The target was an SRPBCC family protein from Pseudolysinimonas sp.

Target sequence: MRTRSASASGFVAMGIERAFPNITTHDPTRFYPKDGVLPAVVAVRDQTGAWDAVGQSRQLVLSDRSTVIETLTVVNSPDVFGYRLTDFTGLFGTLVAWAESEWRFTSVNGGTSIVWRYSYTARTGWGLVVGAIVRFAWAPYMRKVLPPILASVENLRA

Starting binder: NPKKQIVILASTIISQYYYDKANGLADLDADVDVDEDDAGLSTKEAFEKSIEKLKKFYKKLKKSL

The two are predicted to dock like this:
């Protein structure tokens, strides 16, 4: 199986101890619109817990009626937050075996630096298609959606 | 039919790429892992090679329908 990764980075004018919980618990239905071949996140089902501990999971419902399970794999506050995406249904279920995501937070002068990474592991035979999705759709998408997420958190500091 | 949906997906990615390129909207700042096949290529060259591979794959998959 082939794996492809992408990342985006940003900054929030907020201390790391406050930035971490506010960024990691953002509402996914607010910040992940439909974009080209990428469906929107439209609902969350069956979330276990407050989204603050390893092993908590939820189902995301997408605008194309597909779903995916998110499970927290790393919660090392205030530095690292990671999750794994499994059980994609629909078209992505044919293409993607699993995905992984990680948010890294670093205290810097004036606030917090964020690096957000995603990797997709394609099912056998679909590596070219998944690689193209990551390179031409997912990577630009991360750069488009990260700023509104961070802006929403900055608005809380007032 | 997943193959038919994937053909449509691939054609959409290809069409959007050429639209963005023609309009100066290509995103060269995207941080994507370098493929073994991309060694020694600029970001622009890697993108062009990737899109040409996708076009070949698209044509083969379309014929298999």
């Amino acid at each position: 199986m082939r794996t492809r990764s992408a990342s985006a980075s940003g900054f929030v004018a907020m201390g790391i101890e406050r930035a971490f919980p506010n960024i990691t618990t953002h509402d996914p239905t607010r910040f992940y619109p439909k974009d080209g071949v990428l469906p929107a996140v439209v609902a969350v089902r069956d979330q276990t817990g407050a989204w603050d501990a390893v092993g908590q999971s939820r189902q995301l419902v997408l605008s194309d009626r597909s779903t995916v399970i998110e499970t927290l794999t790393v919660v090392n506050s205030p530095d690292v937050f990671g999750y794994r995406l499994t059980d994609f249904t629909g078209l992505f279920g044919t293409l993607v075996a699993w995905a992984e995501s990680e948010w890294r937070f670093t205290s810097v002068n004036g606030g917090t630096s964020i690096v957000w990474r995603y990797s997709y592991t394609a099912r056998t035979g679909w590596g070219l298609v998944v690689g193209a999705i990551v390179r031409f759709a997912w990577a630009p998408y991360m750069r488009k959606v990260l700023p509104p997420i961070l802006a929403s958190v900055e608005n809380l500091r007032a | 039919n997943p193959k038919k949906q994937i053909v449509i997906l691939a054609s959409t990615i290809i069409s959007q790429y050429y639209y963005d390129k023609a309009n100066g909207l290509a995103d060269l700042d995207a941080d994507v892992d370098v493929d073994e096949d991309d060694a020694g290529l600029s970001t622009k060259e890697a993108f062009e090679k990737s899109i040409e591979k996708l076009k070949k794959f698209y044509k083969k998959l379309k014929k298999s329908l």

All structures and binding outcomes here came from computational prediction, and none was measured.

## Mutant 1

The mutation p.Leu54Phe replaced a leucine in the binder's second helix that packed against the target's Ala132. With it, the complex was predicted to be far more loosely bound. No reliable pose emerged; perhaps the ring did not fit in these surroundings.

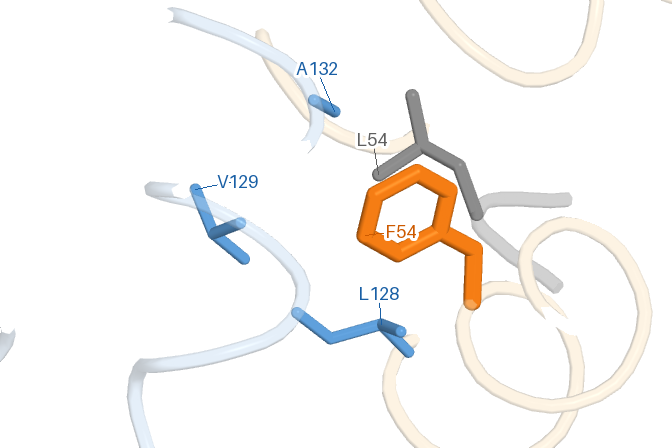
Binder p.Leu54Phe near target Leu128, Val129 and Ala132, with the old side chain gray, the new one orange and target residues blue. Dashes in these pictures mark polar contacts in a single prediction; the text goes by what most predictions agree on, which may be fewer bonds.

## Mutant 2

Further along that helix, p.Phe57Leu removed a ring lying against the target's Trp126, Leu128 and Val129. The modelled interaction suffered. Leucine touched only Leu128, suggesting that it took a larger side chain to span this hydrophobic patch.

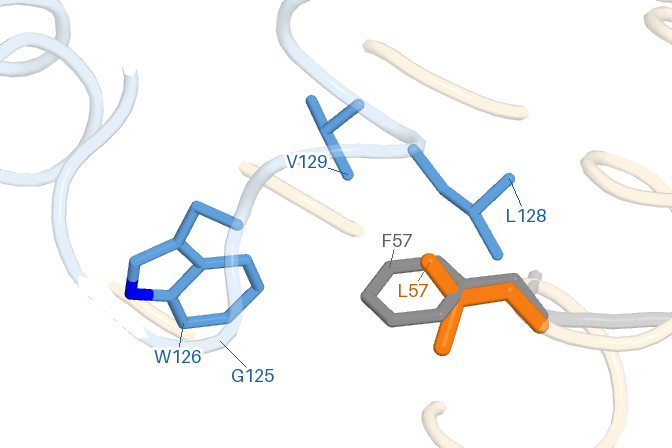
Binder p.Phe57Leu with target Gly125, Trp126, Leu128 and Val129.

## Mutant 3

The mutation p.Leu54Val shortened the side chain facing the target's Ala132. The predicted complex appeared much less stable than that of the parent sequence, and its pose was uncertain. Valine has less reach and suits helices less well, either of which could have mattered.

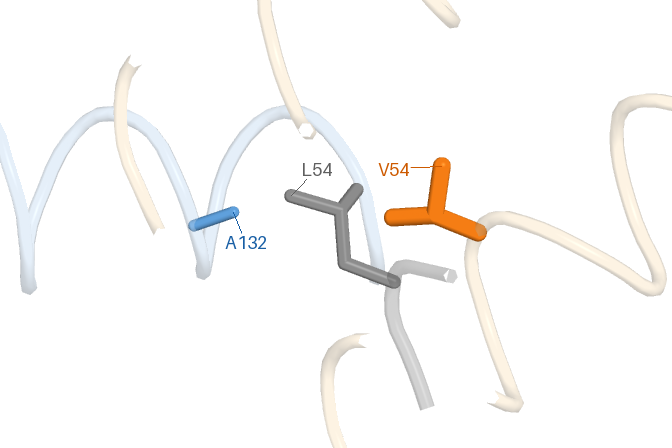
Binder p.Leu54Val, laid onto the parent's pose, with target Ala132.

## Mutant 4

In the first helix, p.Ile6Phe enlarged a residue nestled among the target's Leu91, Leu95, Trp126 and Val129. This appeared to compromise predicted binding severely. The model could not place the binder reliably, possibly because the ring overfilled a space that isoleucine fitted.

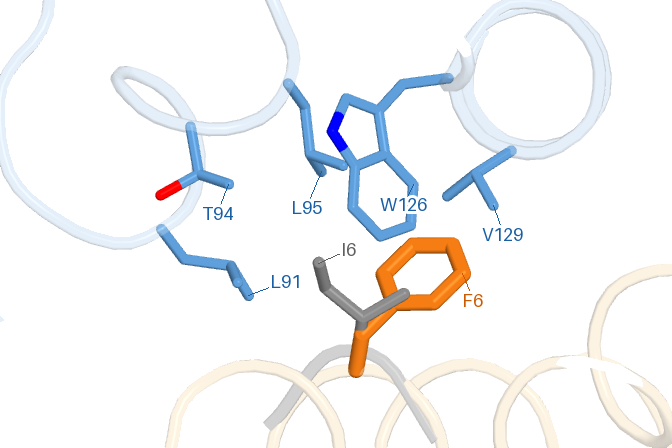
Binder p.Ile6Phe, overlaid on the parent's pose, with target Leu91, Thr94, Leu95, Trp126 and Val129.

## Mutant 5

Next, p.Leu54Met swapped the leucine on the target's Ala132 for a flexible, unbranched side chain. The complex seemed far more loosely bound in the prediction, with no dependable pose. Hydrophobicity alone apparently was not enough here, at least in the starting binder.

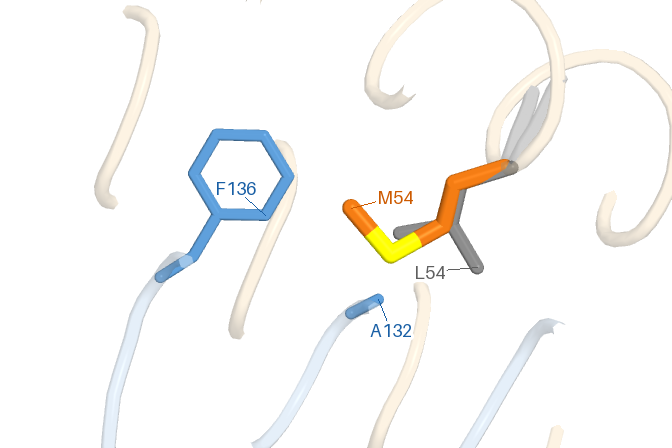
Binder p.Leu54Met, placed on the parent's pose, with target Ala132 and Phe136.

## Mutant 6

This mutant combined p.Asp29Glu, at a loop residue that only grazed the target's Arg143, with p.Ile51Tyr, at a second-helix residue resting on the target's Phe136. The computed interaction suffered badly. There was no trustworthy pose, and the two mutations' effects could not be separated.

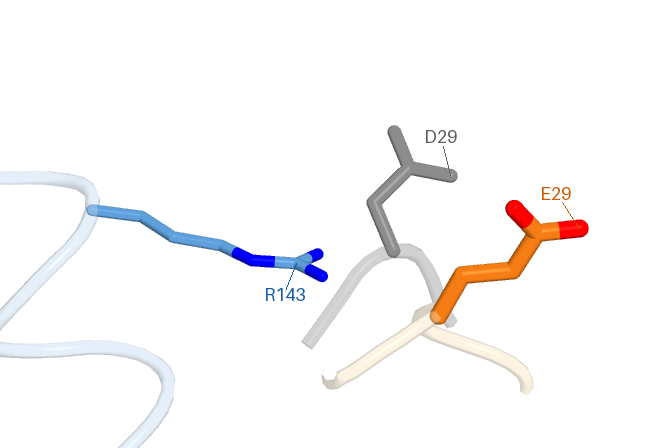
Binder p.Asp29Glu with target Arg143.

## Mutant 7

The mutation p.Asp31Lys reversed the charge of a loop residue that touched Ser7, on a target strand, and made a backbone-to-backbone hydrogen bond with it. The modelled complex appeared more stable, so this became the parent sequence. Lysine kept the hydrogen bond but not the packing, while binder Ala30 gained contact with target Pro140. Less repulsion within the aspartate-rich loop may have helped it settle.

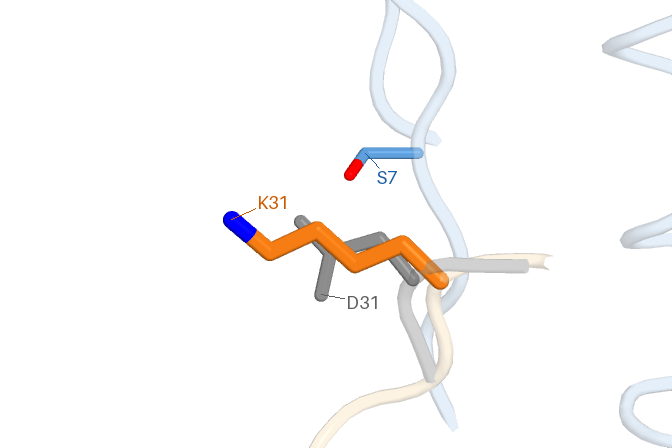
Binder p.Asp31Lys with target Ser7.

## Mutant 8

Here p.Ile51Phe put a ring in place of the isoleucine on the target's Phe136. It appeared to compromise predicted binding heavily. The ring still met Phe136, but binder Leu61 lost target Trp126. Extra bulk may have shifted the helix, which would also fit the earlier result with Tyr51.

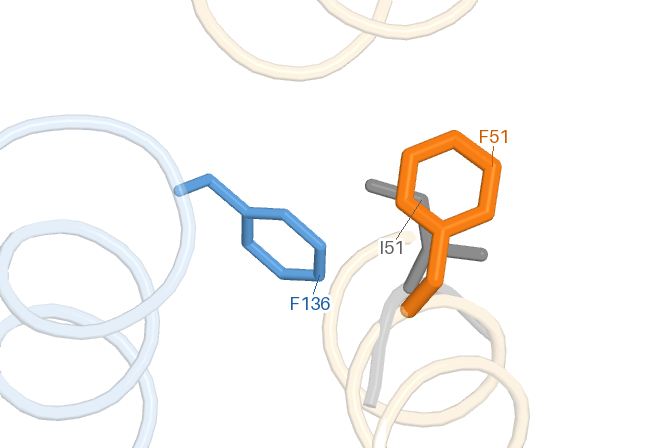
Binder p.Ile51Phe with target Phe136.

## Mutant 9

Two second-helix mutations came together, p.Phe47Asn and p.Ser50Tyr. Phe47 had packed against the target's Arg135 and Phe136, while Ser50 had hydrogen-bonded to Arg135 and touched Phe136. With both, the predicted complex seemed more tightly bound, and they entered the parent sequence.

Asn47 took over hydrogen bonding to Arg135 and still touched Phe136. Tyr50 lay across the target's Leu128, Gly131, Ala132, Arg135 and Phe136, hydrogen-bonding to the backbone of Leu128 and Ala132, although binder Ile13 lost target Val37. The small glycine and alanine probably left room for a ring, but neither mutation was tested alone.

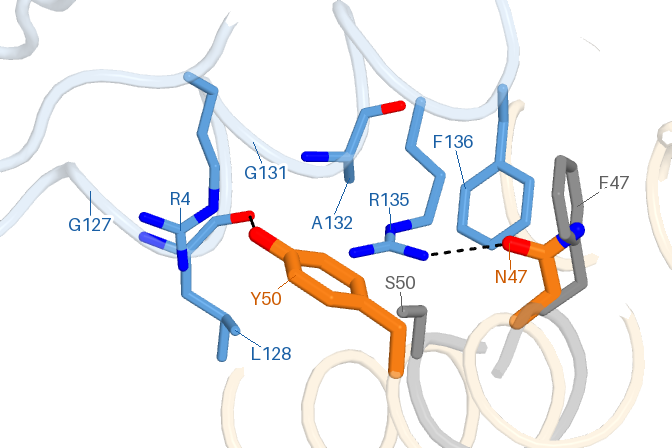
Binder p.Phe47Asn and p.Ser50Tyr with target residues including Leu128, Gly131, Ala132, Arg135 and Phe136.

## Mutant 10

Here p.Tyr50Phe removed the hydroxyl from the ring bonded to the backbone of target Leu128 and Ala132, and p.Leu54Phe enlarged its neighbor on Ala132. The modelled interaction was essentially unaffected, and the parent stayed. Phe50 kept the packing without the hydrogen bonds, while Phe54 reached target Leu128 and Val129 as well as Ala132. Gains and losses may have cancelled. Given the first mutant, tolerance of Phe54 seemed to depend on the surrounding sequence.

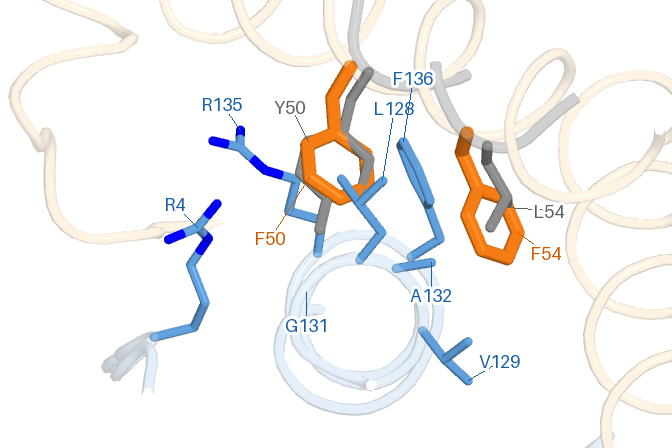
Binder p.Tyr50Phe and p.Leu54Phe with target residues including Leu128, Val129, Ala132, Arg135 and Phe136.

## Mutant 11

This mutant paired p.Asp33Lys with p.Phe57Trp. Asp33 had touched the target's Ser5, bonded to its backbone and formed a salt bridge with target Arg117; Phe57 had covered target Trp126, Leu128 and Val129. The computed complex appeared about as stable as the parent's, and neither mutation was kept. Lys33 retained the Ser5 contacts without the salt bridge, Trp57 covered the same patch, and binder Leu61 lost Trp126. Either ring seemed able to span that patch.

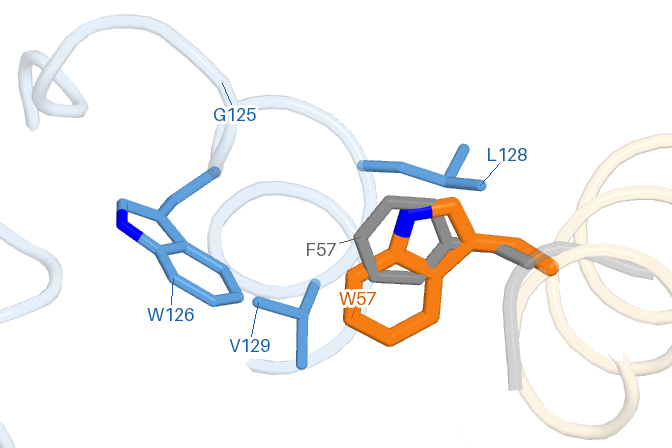
Binder p.Phe57Trp with target Gly125, Trp126, Leu128 and Val129.

## Mutant 12

The mutation p.Ser11Glu changed a first-helix residue with no consistent target contact. It appeared to boost predicted binding and joined the parent sequence. Glu11 also stayed clear of the target. Elsewhere, binder Asp27 gained packing against target Arg143 and binder Asp29 formed a salt bridge with it, while binder Asp37 lost one with target Arg2. The effect was presumably indirect, perhaps through glutamate's greater helix preference.

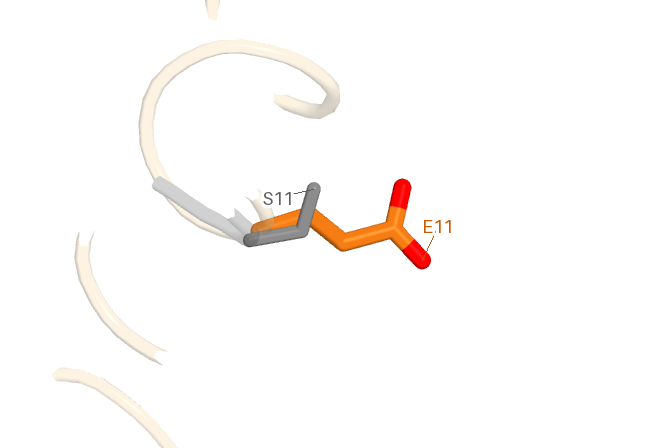
Binder p.Ser11Glu, with no target residue near enough to draw.

## Mutant 13

The mutation p.Ile6Thr put a smaller, polar residue among the target's Leu91, Leu95, Trp126 and Val129. The modelled complex seemed more loosely bound. Threonine kept Trp126 and Val129 but missed both leucines. Binder Pro2 gained target Thr94, and binder Asp27 lost its hold on target Arg143. Together with the phenylalanine result, this suggested a site wanting a medium-sized hydrophobic residue.

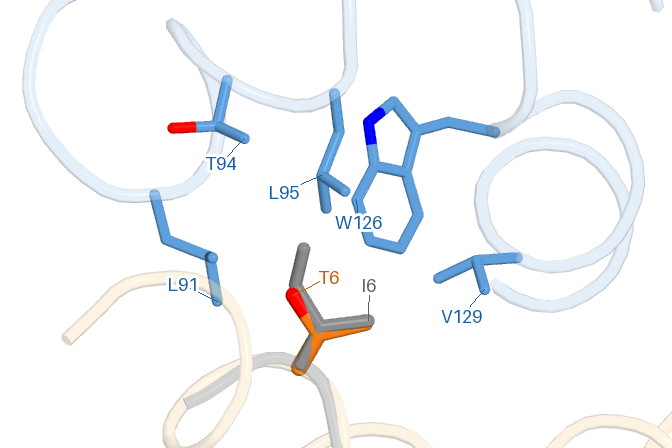
Binder p.Ile6Thr with target Leu91, Thr94, Leu95, Trp126 and Val129.

## Mutant 14

Here p.Gln5Glu, at a residue touching the target's Leu91, accompanied p.Ile6Thr in the adjoining hydrophobic site. The predicted interaction suffered. Glu5 still touched Leu91, but Thr6 again missed both leucines, and binder Asp27 and Asp29 lost their salt bridges to target Arg143. Since Thr6 alone had been unfavorable, it was the likelier cause.

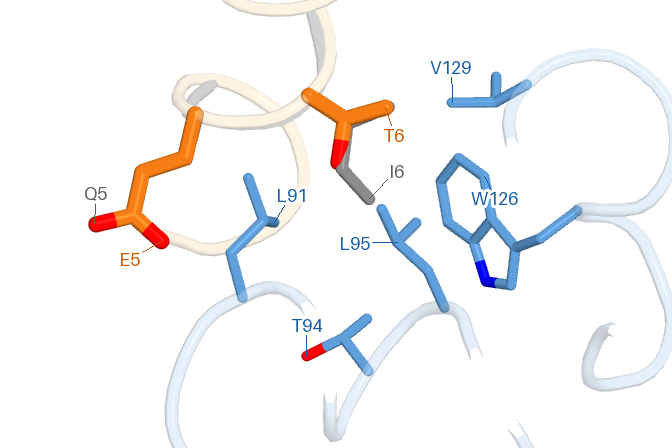
Binder p.Gln5Glu and p.Ile6Thr with target Leu91, Thr94, Leu95, Trp126 and Val129.

## Mutant 15

In the loop, p.Ala30Val enlarged a residue sitting against the target's Ala139 and Pro140. The computed complex appeared less stable than the parent's. Valine touched only Ala139. Binder Asp29 gained a backbone hydrogen bond to target Arg143, but binder Asp27 lost both Pro140 and Arg143, so the added bulk probably displaced the loop.

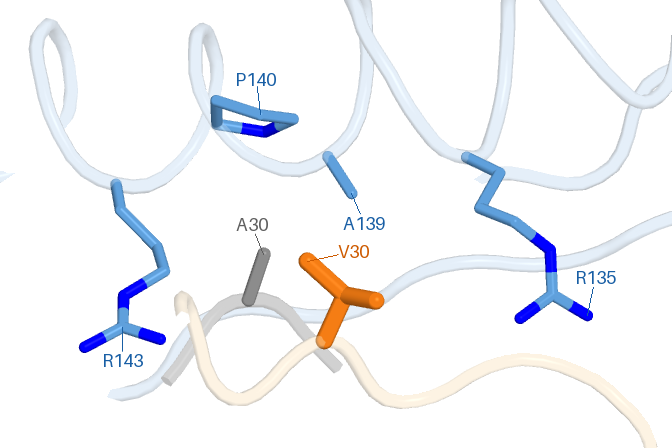
Binder p.Ala30Val with target Arg135, Ala139, Pro140 and Arg143.

## Mutant 16

The mutation p.Asp33Pro replaced a residue that, in this parent, touched the target's Arg4 and Ser5 and bonded to the Ser5 backbone. It appeared to compromise predicted binding. Proline touched target Ser5 and Ala6, but the hydrogen bond vanished. Binder Lys31 gained a backbone hydrogen bond to target Arg143, while binder Asp27 and Asp29 lost contacts with that arginine. Unlike aspartate and lysine, proline has no backbone NH, which likely disrupted the strand pairing.

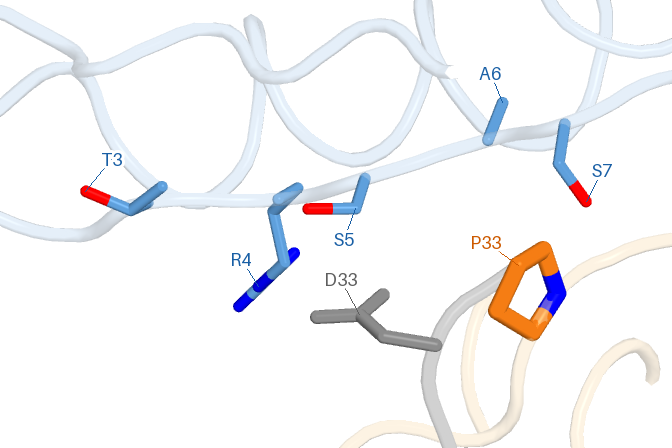
Binder p.Asp33Pro with target Thr3, Arg4, Ser5, Ala6 and Ser7.

## What the predictions favored

The best design was mutant 12, carrying p.Ser11Glu, p.Asp31Lys, p.Phe47Asn and p.Ser50Tyr. It was predicted to bind far better than the starting binder, with a confidently modelled interface.

Final binder: NPKKQIVILAETIISQYYYDKANGLADLDAKVDVDEDDAGLSTKEANEKYIEKLKKFYKKLKKSL

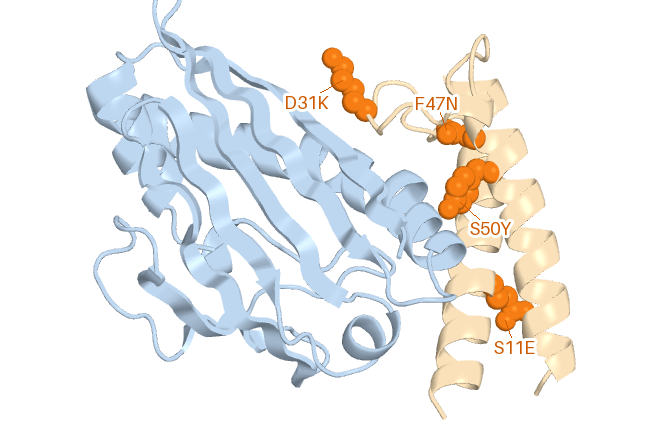
The final complex, with the target pale blue, the binder pale orange and side chains differing from the start as orange spheres.

The predictions favored hydrophobic residues of the right size against the target's helices: isoleucine at binder positions 6 and 51, leucine at 54 and an aromatic ring at 57. Binder Leu9, Ile13 and Tyr17 added packing but were never varied. Tyr50 with Asn47 suited the target surface from Leu128 to Phe136.

In the binder's loop, the models favored a small residue at 30 and backbone hydrogen bonds from 31 and 33 to target Ser7 and Ser5. Acidic residues met the target's arginines: Asp27 and Asp29 with Arg143, Asp35 with Arg4, and Asp38 with Arg135. Lys31 and the noncontacting Glu11 seemed to help indirectly.

The binder changes to avoid, on these predictions, were rings at 6 or 51, threonine at 6, leucine at 57, valine at 30 and proline at 33. Replacing Leu54 was risky, and was tolerated only as phenylalanine alongside Phe50 in a later parent.